Interviewer: The target is a glutathione peroxidase-like protein from Atheta coriaria: MSQRVTRSAAAAGGKKPTLELPMEAKKVSKPKKTPTAKATKKAEETQKTAAIPENGDKAADDSIYAFTANDIKGTPVSLDKYKGHVCIIVNVASRCGHTKINYQQLVDLYEKYADDKGLKILAFPCNQFGAQEPGTPEAICKFVEKYNVKFDMFEKINVNGPNAHPLYKFLSSKLPDPKGKGDKIKWNFTKFIIDVDGKPVERFTPATKPITLVETLNKYW

The starting design is a 66-residue minibinder: LDLLLTEEELERMSLRELRRHMRRLIAAHRATRSDEVRYALDEAAYLTAEAEDQAEREEAARRRHQ

Structure prediction before any mutation:
Amino acid sequence: MSQRVTRSAAAAGGKKPTLELPMEAKKVSKPKKTPTAKATKKAEETQKTAAIPENGDKAADDSIYAFTANDIKGTPVSLDKYKGHVCIIVNVASRCGHTKINYQQLVDLYEKYADDKGLKILAFPCNQFGAQEPGTPEAICKFVEKYNVKFDMFEKINVNGPNAHPLYKFLSSKLPDPKGKGDKIKWNFTKFIIDVDGKPVERFTPATKPITLVETLNKYW
Amino acid sequence: LDLLLTEEELERMSLRELRRHMRRLIAAHRATRSDEVRYALDEAAYLTAEAEDQAEREEAARRRHQ
């Protein structure tokens, strides 16, 4: 039903980061050349929209399925495992004033919609905003256990700057700030909605409470 | 009291007003340790970062038009 194969649980086995590895990391091929959604004329494999790919910019992807990210245990996960699922991708922090409400409501969304609608939530710890995620993977896993997180926790990454993870460079380029204020991620808990074909379709500010995303999610399942 | 403003009210503030508001929230948090005040502080910090980024972009654009 849901991705069950991923970390359906907040913690596992004692002190190790217990969020399970997203399974089937080898997964099917990446969606290549997904026809242009519209974000940009990316569908024509023009290099501009996916200028990040190292392999000589051959095929530009317009979906998250071309990317790999390490889970919180450091194990590589191909994001094509999320094919067919509407996803929320969110950068998180444990020491932000918004942390409690975001984790509570993300957990509530996952509990309600993971089995029923196949919802996936991909959470990426990031320390770039106020230094509010300083901990090790082990500390982060212990922190999320108190919220009973069952969705997918990834390793801590950068989301802005030259060392930003390629996934976030892609997301920012596809969905710039809706007020034309550039493409940078502005704070902890910026949310992206990904459709069932892996395409980023909407971006929400840190102030958007997760429970309010249901209206948007209903457009895509 | 004007400490717990709505997101819309914060969005209307200038950068200078946001920085002043943040100082008030920092002082209030020290005094109360309130979760509501901490939430408001990080919301103001987000909007301050946004306003600072916008100001930098506007300045860069002006230099391009010399």
């Amino acid at each position: 039903m849901s991705q069950r194969v991923t970390r359906s649980a907040a913690a596992a086995g004692g002190k190790k980061p217990t969020l399970e590895l997203p399974m089937e990391a080898k997964k099917v091929s990446k969606p290549k050349k997904t026809p242009t959604a519209k974000a940009t004329k990316k569908a024509e494999e023009t290099q501009k929209t996916a200028a990040i790919p190292e392999n000589g910019d051959k095929a530009a992807d317009d979906s998250i399925y071309a990317f790999t990210a390490n889970d919180i245990k450091g194990t590589p996960v191909s994001l094509d495992k999320y094919k067919g699922h509407v996803c929320i991708i969110v950068n998180v922090a444990s020491r932000c004033g918004h942390t409690k409400i975001n984790y509570q409501q993300l957990v509530d969304l996952y509990e309600k919609y993971a089995d029923d609608k196949g919802l996936k939530i991909l959470a990426f710890p990031c320390n770039q905003f106020g230094a509010q995620e300083p901990g090790t993977p082990e500390a982060i896993c212990k922190f999320v256990e108190k919220y009973n997180v069952k969705f997918d926790m990834f390793e801590k990454i950068n989301v802005n700057g030259p060392n930003a993870h390629p996934l976030y460079k892609f997301l920012s380029s596809k969905l710039p700030d809706p007020k034309g204020k550039g493409d940078k991620i502005k704070w902890n808990f910026t949310k992206f909605i990904i459709d069932v074909d892996g395409k980023p379709v909407e971006r929400f500010t840190p102030a958007t409470k997760p429970i309010t995303l249901v209206e948007t999610l209903n457009k895509y399942w | 009291l004007d400490l717990l403003l709505t997101e819309e009210e914060l969005e209307r503030m200038s950068l200078r007003e946001l920085r002043r508001h943040m100082r008030r929230l920092i002082a209030a948090h020290r005094a109360t340790r309130s979760d509501e005040v901490r939430y408001a502080l990080d919301e103001a910090a987000y909007l301050t970062a946004e306003a600072e980024d916008q100001a930098e972009r506007e300045e860069a654009a002006r230099r391009r038009h010399q």

How does it sit?

Designer: Its third helix lies across the target's Arg95 to His98 stretch and Trp187, reaching Lys181 and Lys186. Every structure and binding outcome here is computed, and none is measured. Mutations are in the binder, and the residues they touch are the target's. Each variant is compared with the reference, the best design so far.

Interviewer: Asp42 packs on target Cys96 and hydrogen-bonds to Gln132 and the Gly97 backbone. I claim Asp42Asn binds better. Agree or disagree?

Designer: Disagree; it is predicted to bind far worse, with no reliable pose. Asparagine is similar in size, so the site probably needs the carboxylate's charge or its paired hydrogen-bond acceptors.

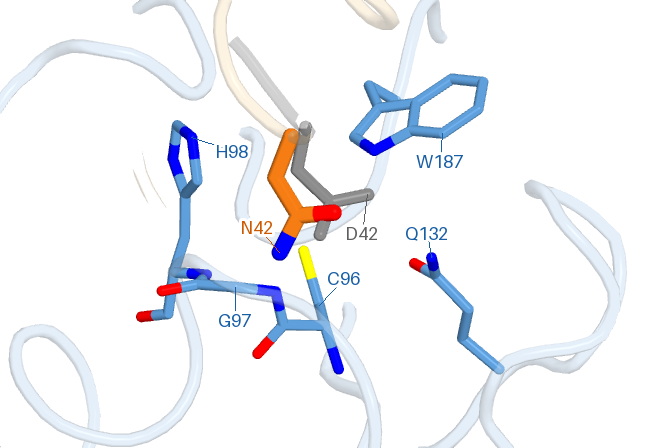
Asp42Asn near target Cys96, Gly97 and Gln132, with the old side chain gray, the new one orange and target residues blue. These views use one predicted model apiece and draw its polar contacts as dashes; the text goes by what most predictions agree on, which may be fewer bonds.

Interviewer: What would you expect from Asp42Glu/Glu43Arg/Ala45Ser? Besides Asp42's contacts, Glu43 grazes target His98 and Ala207, and Ala45 rests on Trp187.

Designer: Expect weaker binding, likely. The model cannot place it confidently. Glutamate may be too long for the aspartate's site, but the three mutations can't be separated.

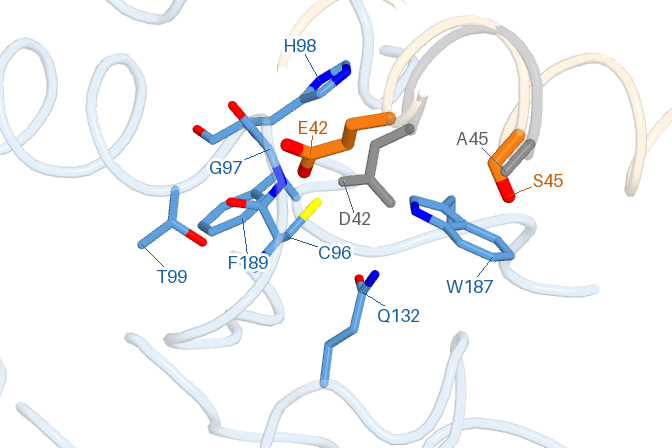
Asp42Glu and Ala45Ser near target Gly97, Gln132 and Trp187.

Interviewer: Tyr39 contacts target His98 and Ile101, while Tyr46 lies against Lys186, Trp187, Thr205 and Pro206. Does Tyr39His/Tyr46Leu gain or lose affinity?

Designer: It loses predicted affinity, and its placement is uncertain. Both side chains shrink, so either could leave the target less well covered.

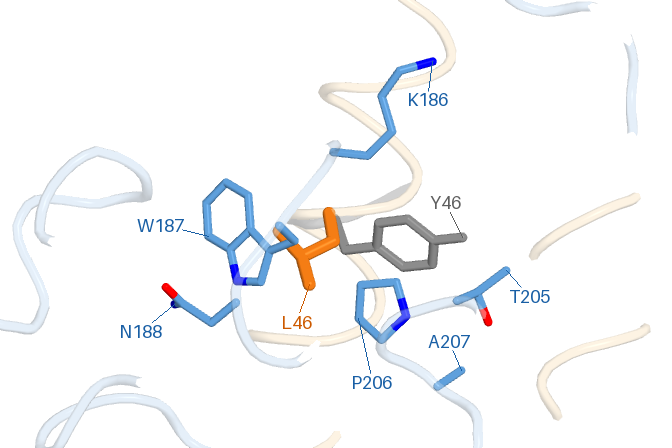
Tyr46Leu near target Lys186, Trp187 and Pro206.

Interviewer: Asp42Glu/Asp53Leu changes the aspartate by target Gly97 and the one salt-bridged to Lys186. Say I call it an improvement.

Designer: I disagree; predicted binding is far worse, without a dependable pose. Lengthening one acid and removing the other could each disrupt a polar contact.

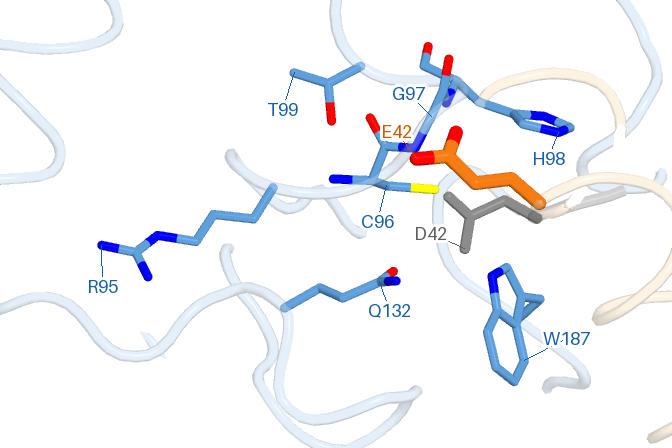
Asp42Glu near target Cys96, Gly97 and Gln132.

Interviewer: Ala49 sits on target Trp187. What should Ala49Asn do?

Designer: Expect stronger binding; this becomes the reference. Asn49 keeps that contact and hydrogen-bonds to the Lys186 backbone, which may help in this setting. The pose shifts, and binder Tyr46 leaves Thr205.

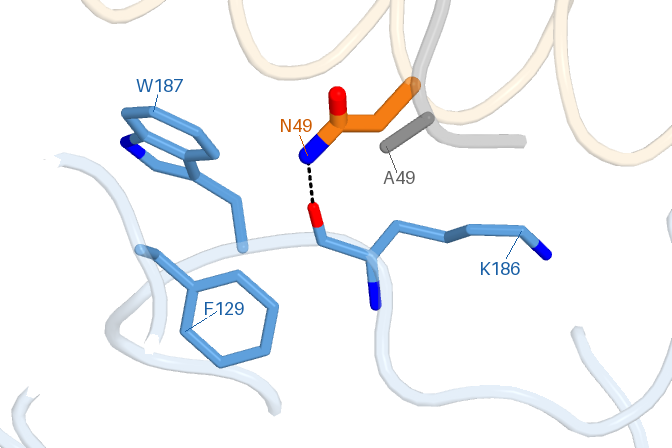
Ala49Asn beside target Lys186 and Trp187.

Interviewer: Arg38 hydrogen-bonds to the target's Arg95 backbone and packs on Gly97. Gain or loss for Arg38Leu?

Designer: Neither; predicted affinity is about unchanged, so arginine stays. In a different pose, leucine packs on Cys96 and Gly97, perhaps offsetting the lost bond.

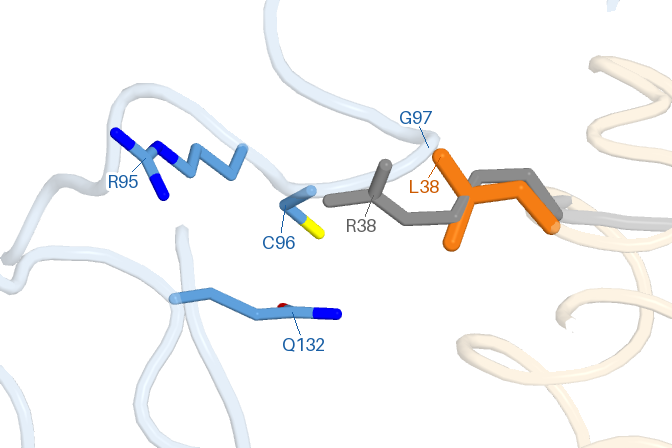
Arg38Leu beside target Arg95, Cys96 and Gly97.

Interviewer: Tyr39 rests on target His98, and Asp53 pairs with Lys186. My claim is that Tyr39Met/Asp53Trp binds better.

Designer: Disagree; it is predicted to be far worse, and no convincing pose emerges. Tryptophan cannot make the salt bridge, though losing the tyrosine ring may also matter.

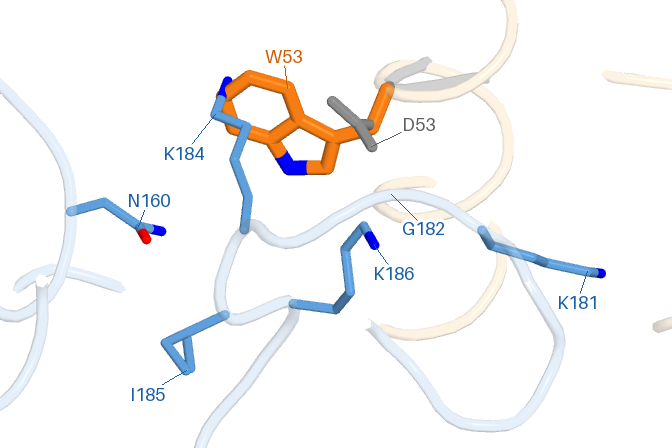
Asp53Trp near target Lys181, Lys184 and Lys186.

Interviewer: His29, in the second helix, has no steady target contact. What do you expect from His29Tyr?

Designer: Weaker binding, likely. The pose shifts and tyrosine only brushes Pro22. The contacts don't explain the drop.

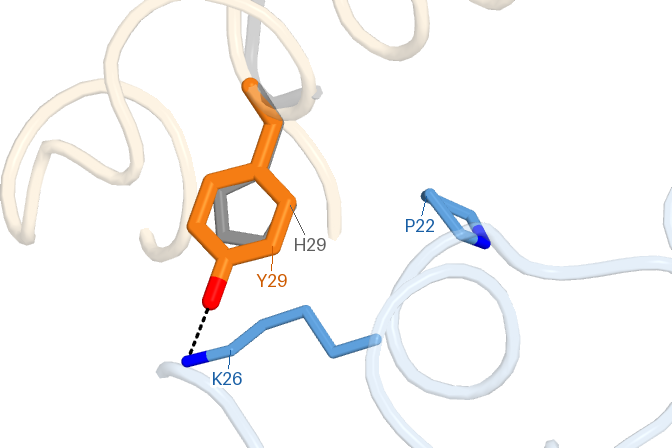
His29Tyr near target Pro22 and Lys26.

Interviewer: Arg38Leu/Asp42Gly/Asn49Arg replaces residues that hydrogen-bond to the backbones of target Arg95, Gly97 and Lys186. Does it gain or lose?

Designer: It loses heavily in the predictions, with no trustworthy placement. Arg38Leu alone is tolerated, so suspicion falls on the missing carboxylate, the new arginine near Lys186, or both.

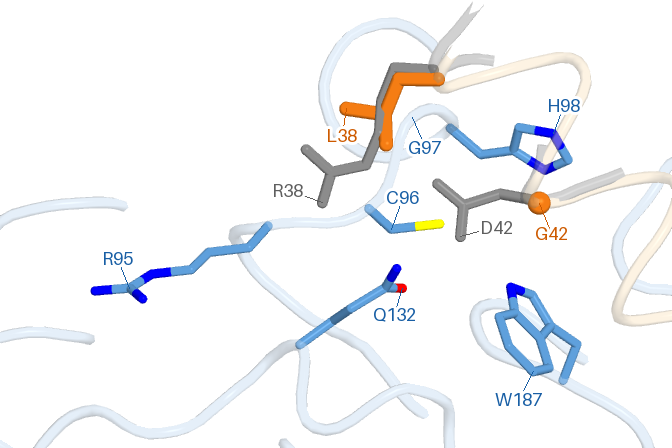
Arg38Leu and Asp42Gly near target Arg95, Gly97 and Gln132.

Interviewer: Leu41 has no steady contact. Glu50 pairs with target Lys181 but sits near the like-charged Asp177. Leu41Tyr/Glu50Ser binds better: agree?

Designer: Agreed, it is predicted to, and becomes the reference. Tyr41 packs on Trp187 and Ser50 on Lys186. In the shifted pose, binder Asp42 and Tyr46 gain hydrogen bonds to Trp187 and Asp177 respectively, while Arg57 loses its bond to Lys181. Added packing and reduced repulsion could both contribute.

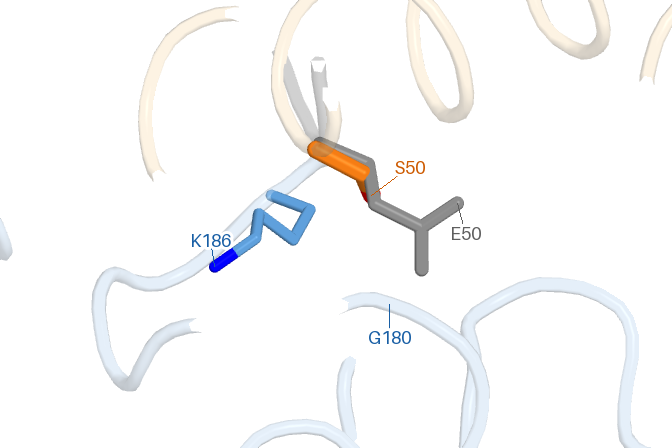
Glu50Ser near target Gly180 and Lys186.

Interviewer: With Ser50 on target Lys186, what would Ser50Glu do?

Designer: Expect weaker binding. The pose shifts, and glutamate packs on Lys181 and Lys186 but again approaches Asp177. This isolates a benefit from serine, probably that it avoids the repulsion.

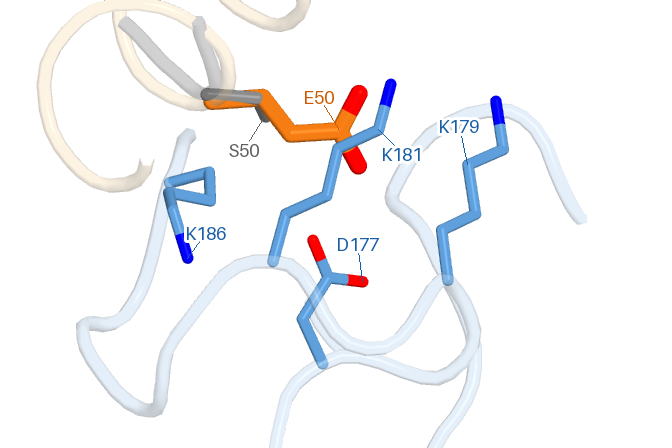
Ser50Glu among target Asp177, Lys181 and Lys186.

Interviewer: Asp2Pro/Arg20Ala/His29Tyr changes a loop residue and two second-helix residues, none steadily touching the target. Gain or loss?

Designer: It gains predicted affinity and is the new reference. The pose shifts: Tyr29 packs on target Leu21 and Pro22, and binder Met22, Ile26 and Arg38 pick up Leu19, Glu20 and Leu21 respectively. Tyr46 loses its packing on Asp177, and Pro2 and Ala20 make no steady contact. The added surface near the target's N-terminus probably helps, but His29Tyr alone scores no gain in the earlier design, so context matters.

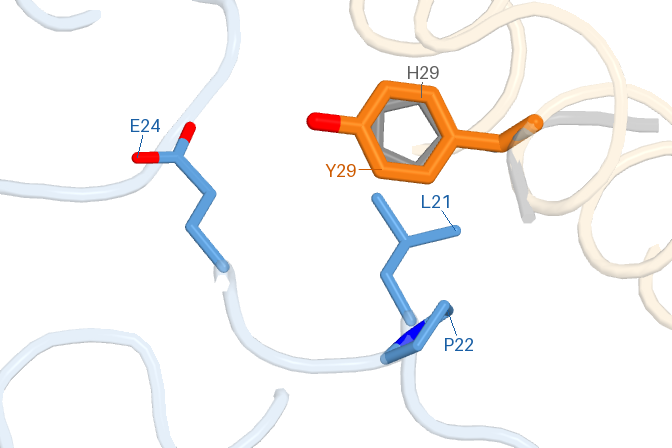
His29Tyr beside target Leu21 and Pro22.

Interviewer: Tyr41 now hydrogen-bonds to the target's Leu19 backbone and packs on Leu19, Leu21 and Trp187. I claim Tyr41Trp improves on it.

Designer: Disagree; predicted binding is worse. Tryptophan merely skims Gln132, and as the pose shifts, binder Met22 and Ile26 leave Leu19. The larger ring, lacking the hydroxyl, seems unable to bridge the two target regions.

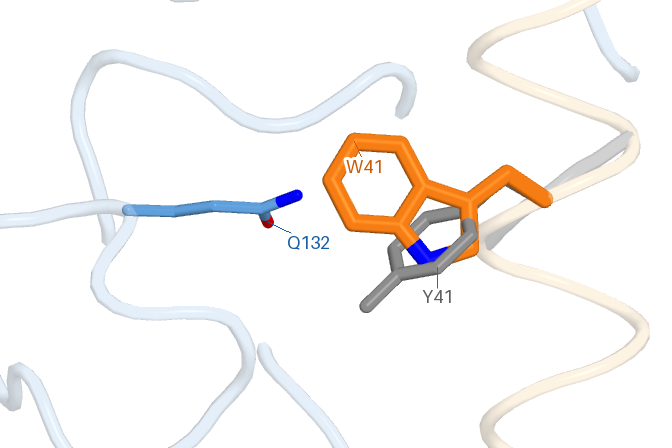
Tyr41Trp near target Gln132.

Interviewer: What about Arg38Ala/Tyr41Val/Asp42Val? Those residues hold target Leu19, Leu21, Arg95 to Gly97, Gln132 and Trp187 between them.

Designer: Expect weaker binding. The binder shifts, with Ala38 on Gly97, Val41 out of steady contact, and Val42 on His98, Trp187, Pro206 and Ala207. That packing apparently cannot replace the lost hydrogen bonds and Leu19 contacts.

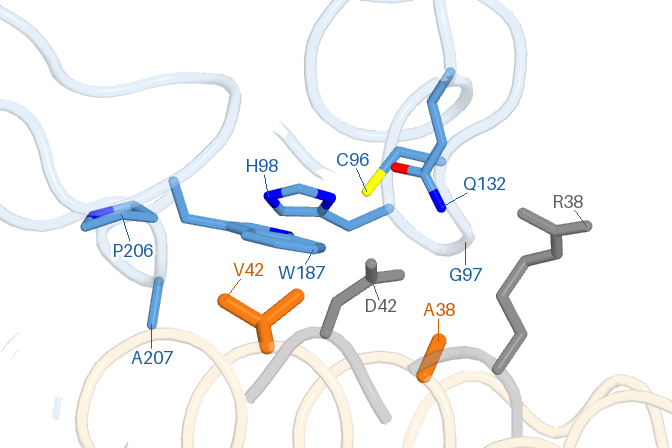
Asp42Val and Arg38Ala near target Gly97, His98, Trp187 and Pro206.

Interviewer: Ile26 packs along target Leu19 to Leu21. Does Ile26Leu gain or lose?

Designer: It loses predicted affinity. Leucine only grazes Leu21 and Pro22, and the shifted pose costs binder Met22, Tyr29 and Arg38 nearby contacts. Isoleucine's branching close to the backbone may fit this segment better.

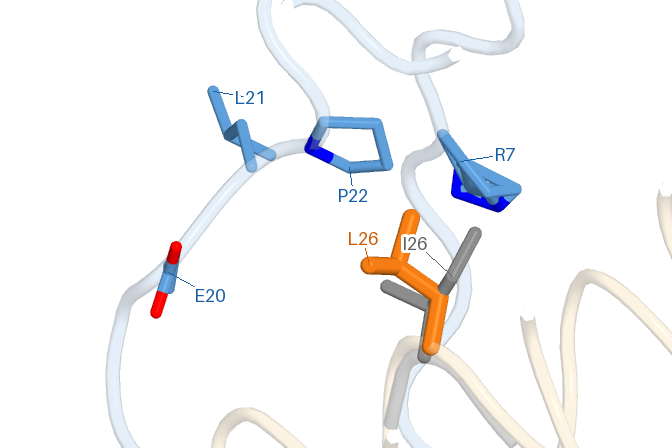
Ile26Leu near target Glu20, Leu21 and Pro22.

Interviewer: Binder Arg19 brushes target Thr6 and Leu19, Tyr41 bridges Leu19 and Trp187, and Tyr46 hydrogen-bonds to Asp177 amid broad packing. Is Arg19Leu/Tyr41Phe/Tyr46His better?

Designer: No, it is predicted to be far worse. The new leucine hardly touches target Leu19. Phe41 packs on Leu19 to Leu21 but loses Trp187, while His46 keeps only Lys186, Trp187 and Pro206. Both tyrosines' hydrogen bonds vanish, a plausible cause, though no mutation is isolated.

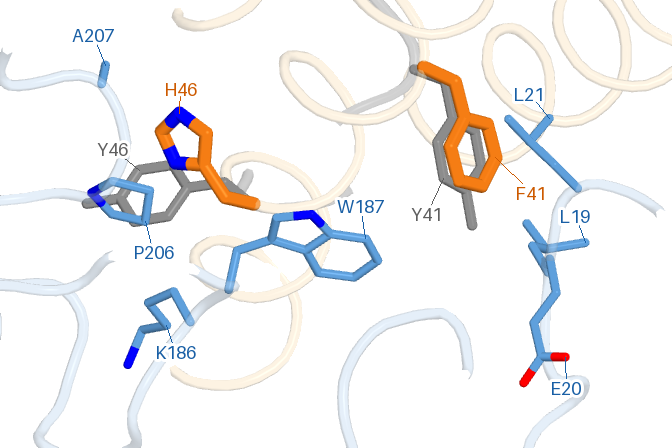
Tyr46His and Tyr41Phe near target Leu19, Leu21, Lys186 and Trp187.

Interviewer: Ala45 packs on target Trp187. What would you expect from Ala45Gly?

Designer: Stronger binding, probably, and it becomes the reference. Glycine only lightly meets Lys186 and Trp187. Binder Ile26 trades Glu20 and Leu21 for Pro17 and Thr18, and Tyr29 replaces Met22 on Leu19. Glycine usually destabilizes helices, but removing the methyl may let this one settle into a better pose.

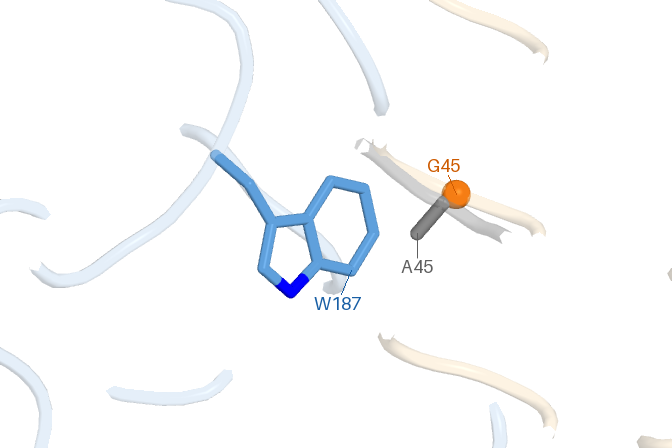
Ala45Gly beside target Trp187.

Interviewer: Asn49 packs on target Lys186 and Trp187 and hydrogen-bonds to the Lys186 backbone. Gain or loss for Asn49Ala?

Designer: Neither; predicted affinity is about the same, so asparagine stays. Alanine keeps only the Lys186 packing, and binder Asp53 and Arg57 leave Gly182. Binder Arg30 gains hydrogen bonds to the Leu19 and Glu20 backbones, perhaps compensating. Asparagine's advantage seems to depend on its surroundings.

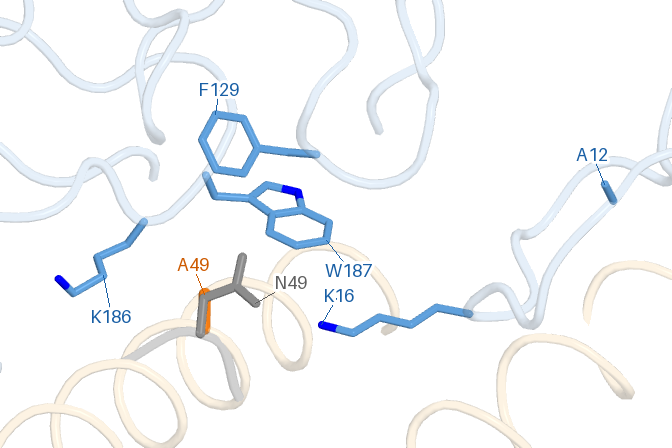
Asn49Ala near target Phe129, Lys186 and Trp187.

Interviewer: Which design comes out best overall?

Designer: The one carrying Asp2Pro/Arg20Ala/His29Tyr/Leu41Tyr/Ala45Gly/Ala49Asn/Glu50Ser, with a confidently modelled interface and far better predicted binding than the start: LPLLLTEEELERMSLRELRAHMRRLIAAYRATRSDEVRYAYDEAGYLTNSAEDQAEREEAARRRHQ

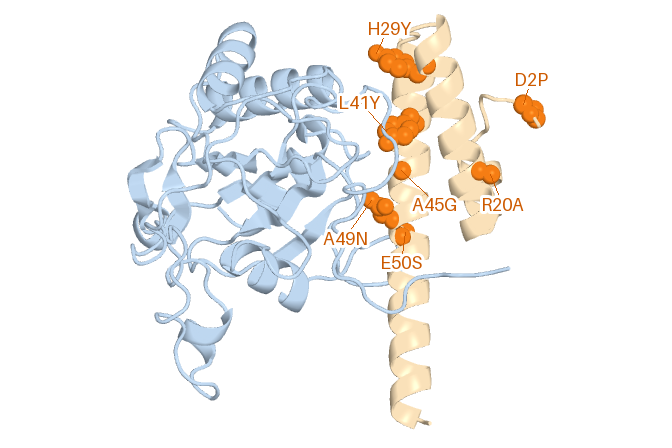
The final complex, with the target pale blue, the binder pale orange and side chains that differ from the start as orange spheres.

Interviewer: What does this target want from a binder?

Designer: The predictions favor a third helix anchored by Asp42, hydrogen-bonded to target Gly97, Gln132 and Trp187. Around it they favor Tyr41 bridging Leu19 and Trp187, Tyr46 spanning Asp177 to Pro206, and minimal bulk at binder position 45. A small neutral residue suits position 50, and Asp53 pairs with Lys186. Tyr39 covers His98, although it, Tyr46 and Asp53 are only changed in combinations. On the second helix, Ile26 and Tyr29 supply nonpolar packing against target Pro17 to Leu19. Positions 38 and 49 are more forgiving. The predictions argue against replacing Asp42, even conservatively, and against an acid at 50, tryptophan at 41 or leucine at 26.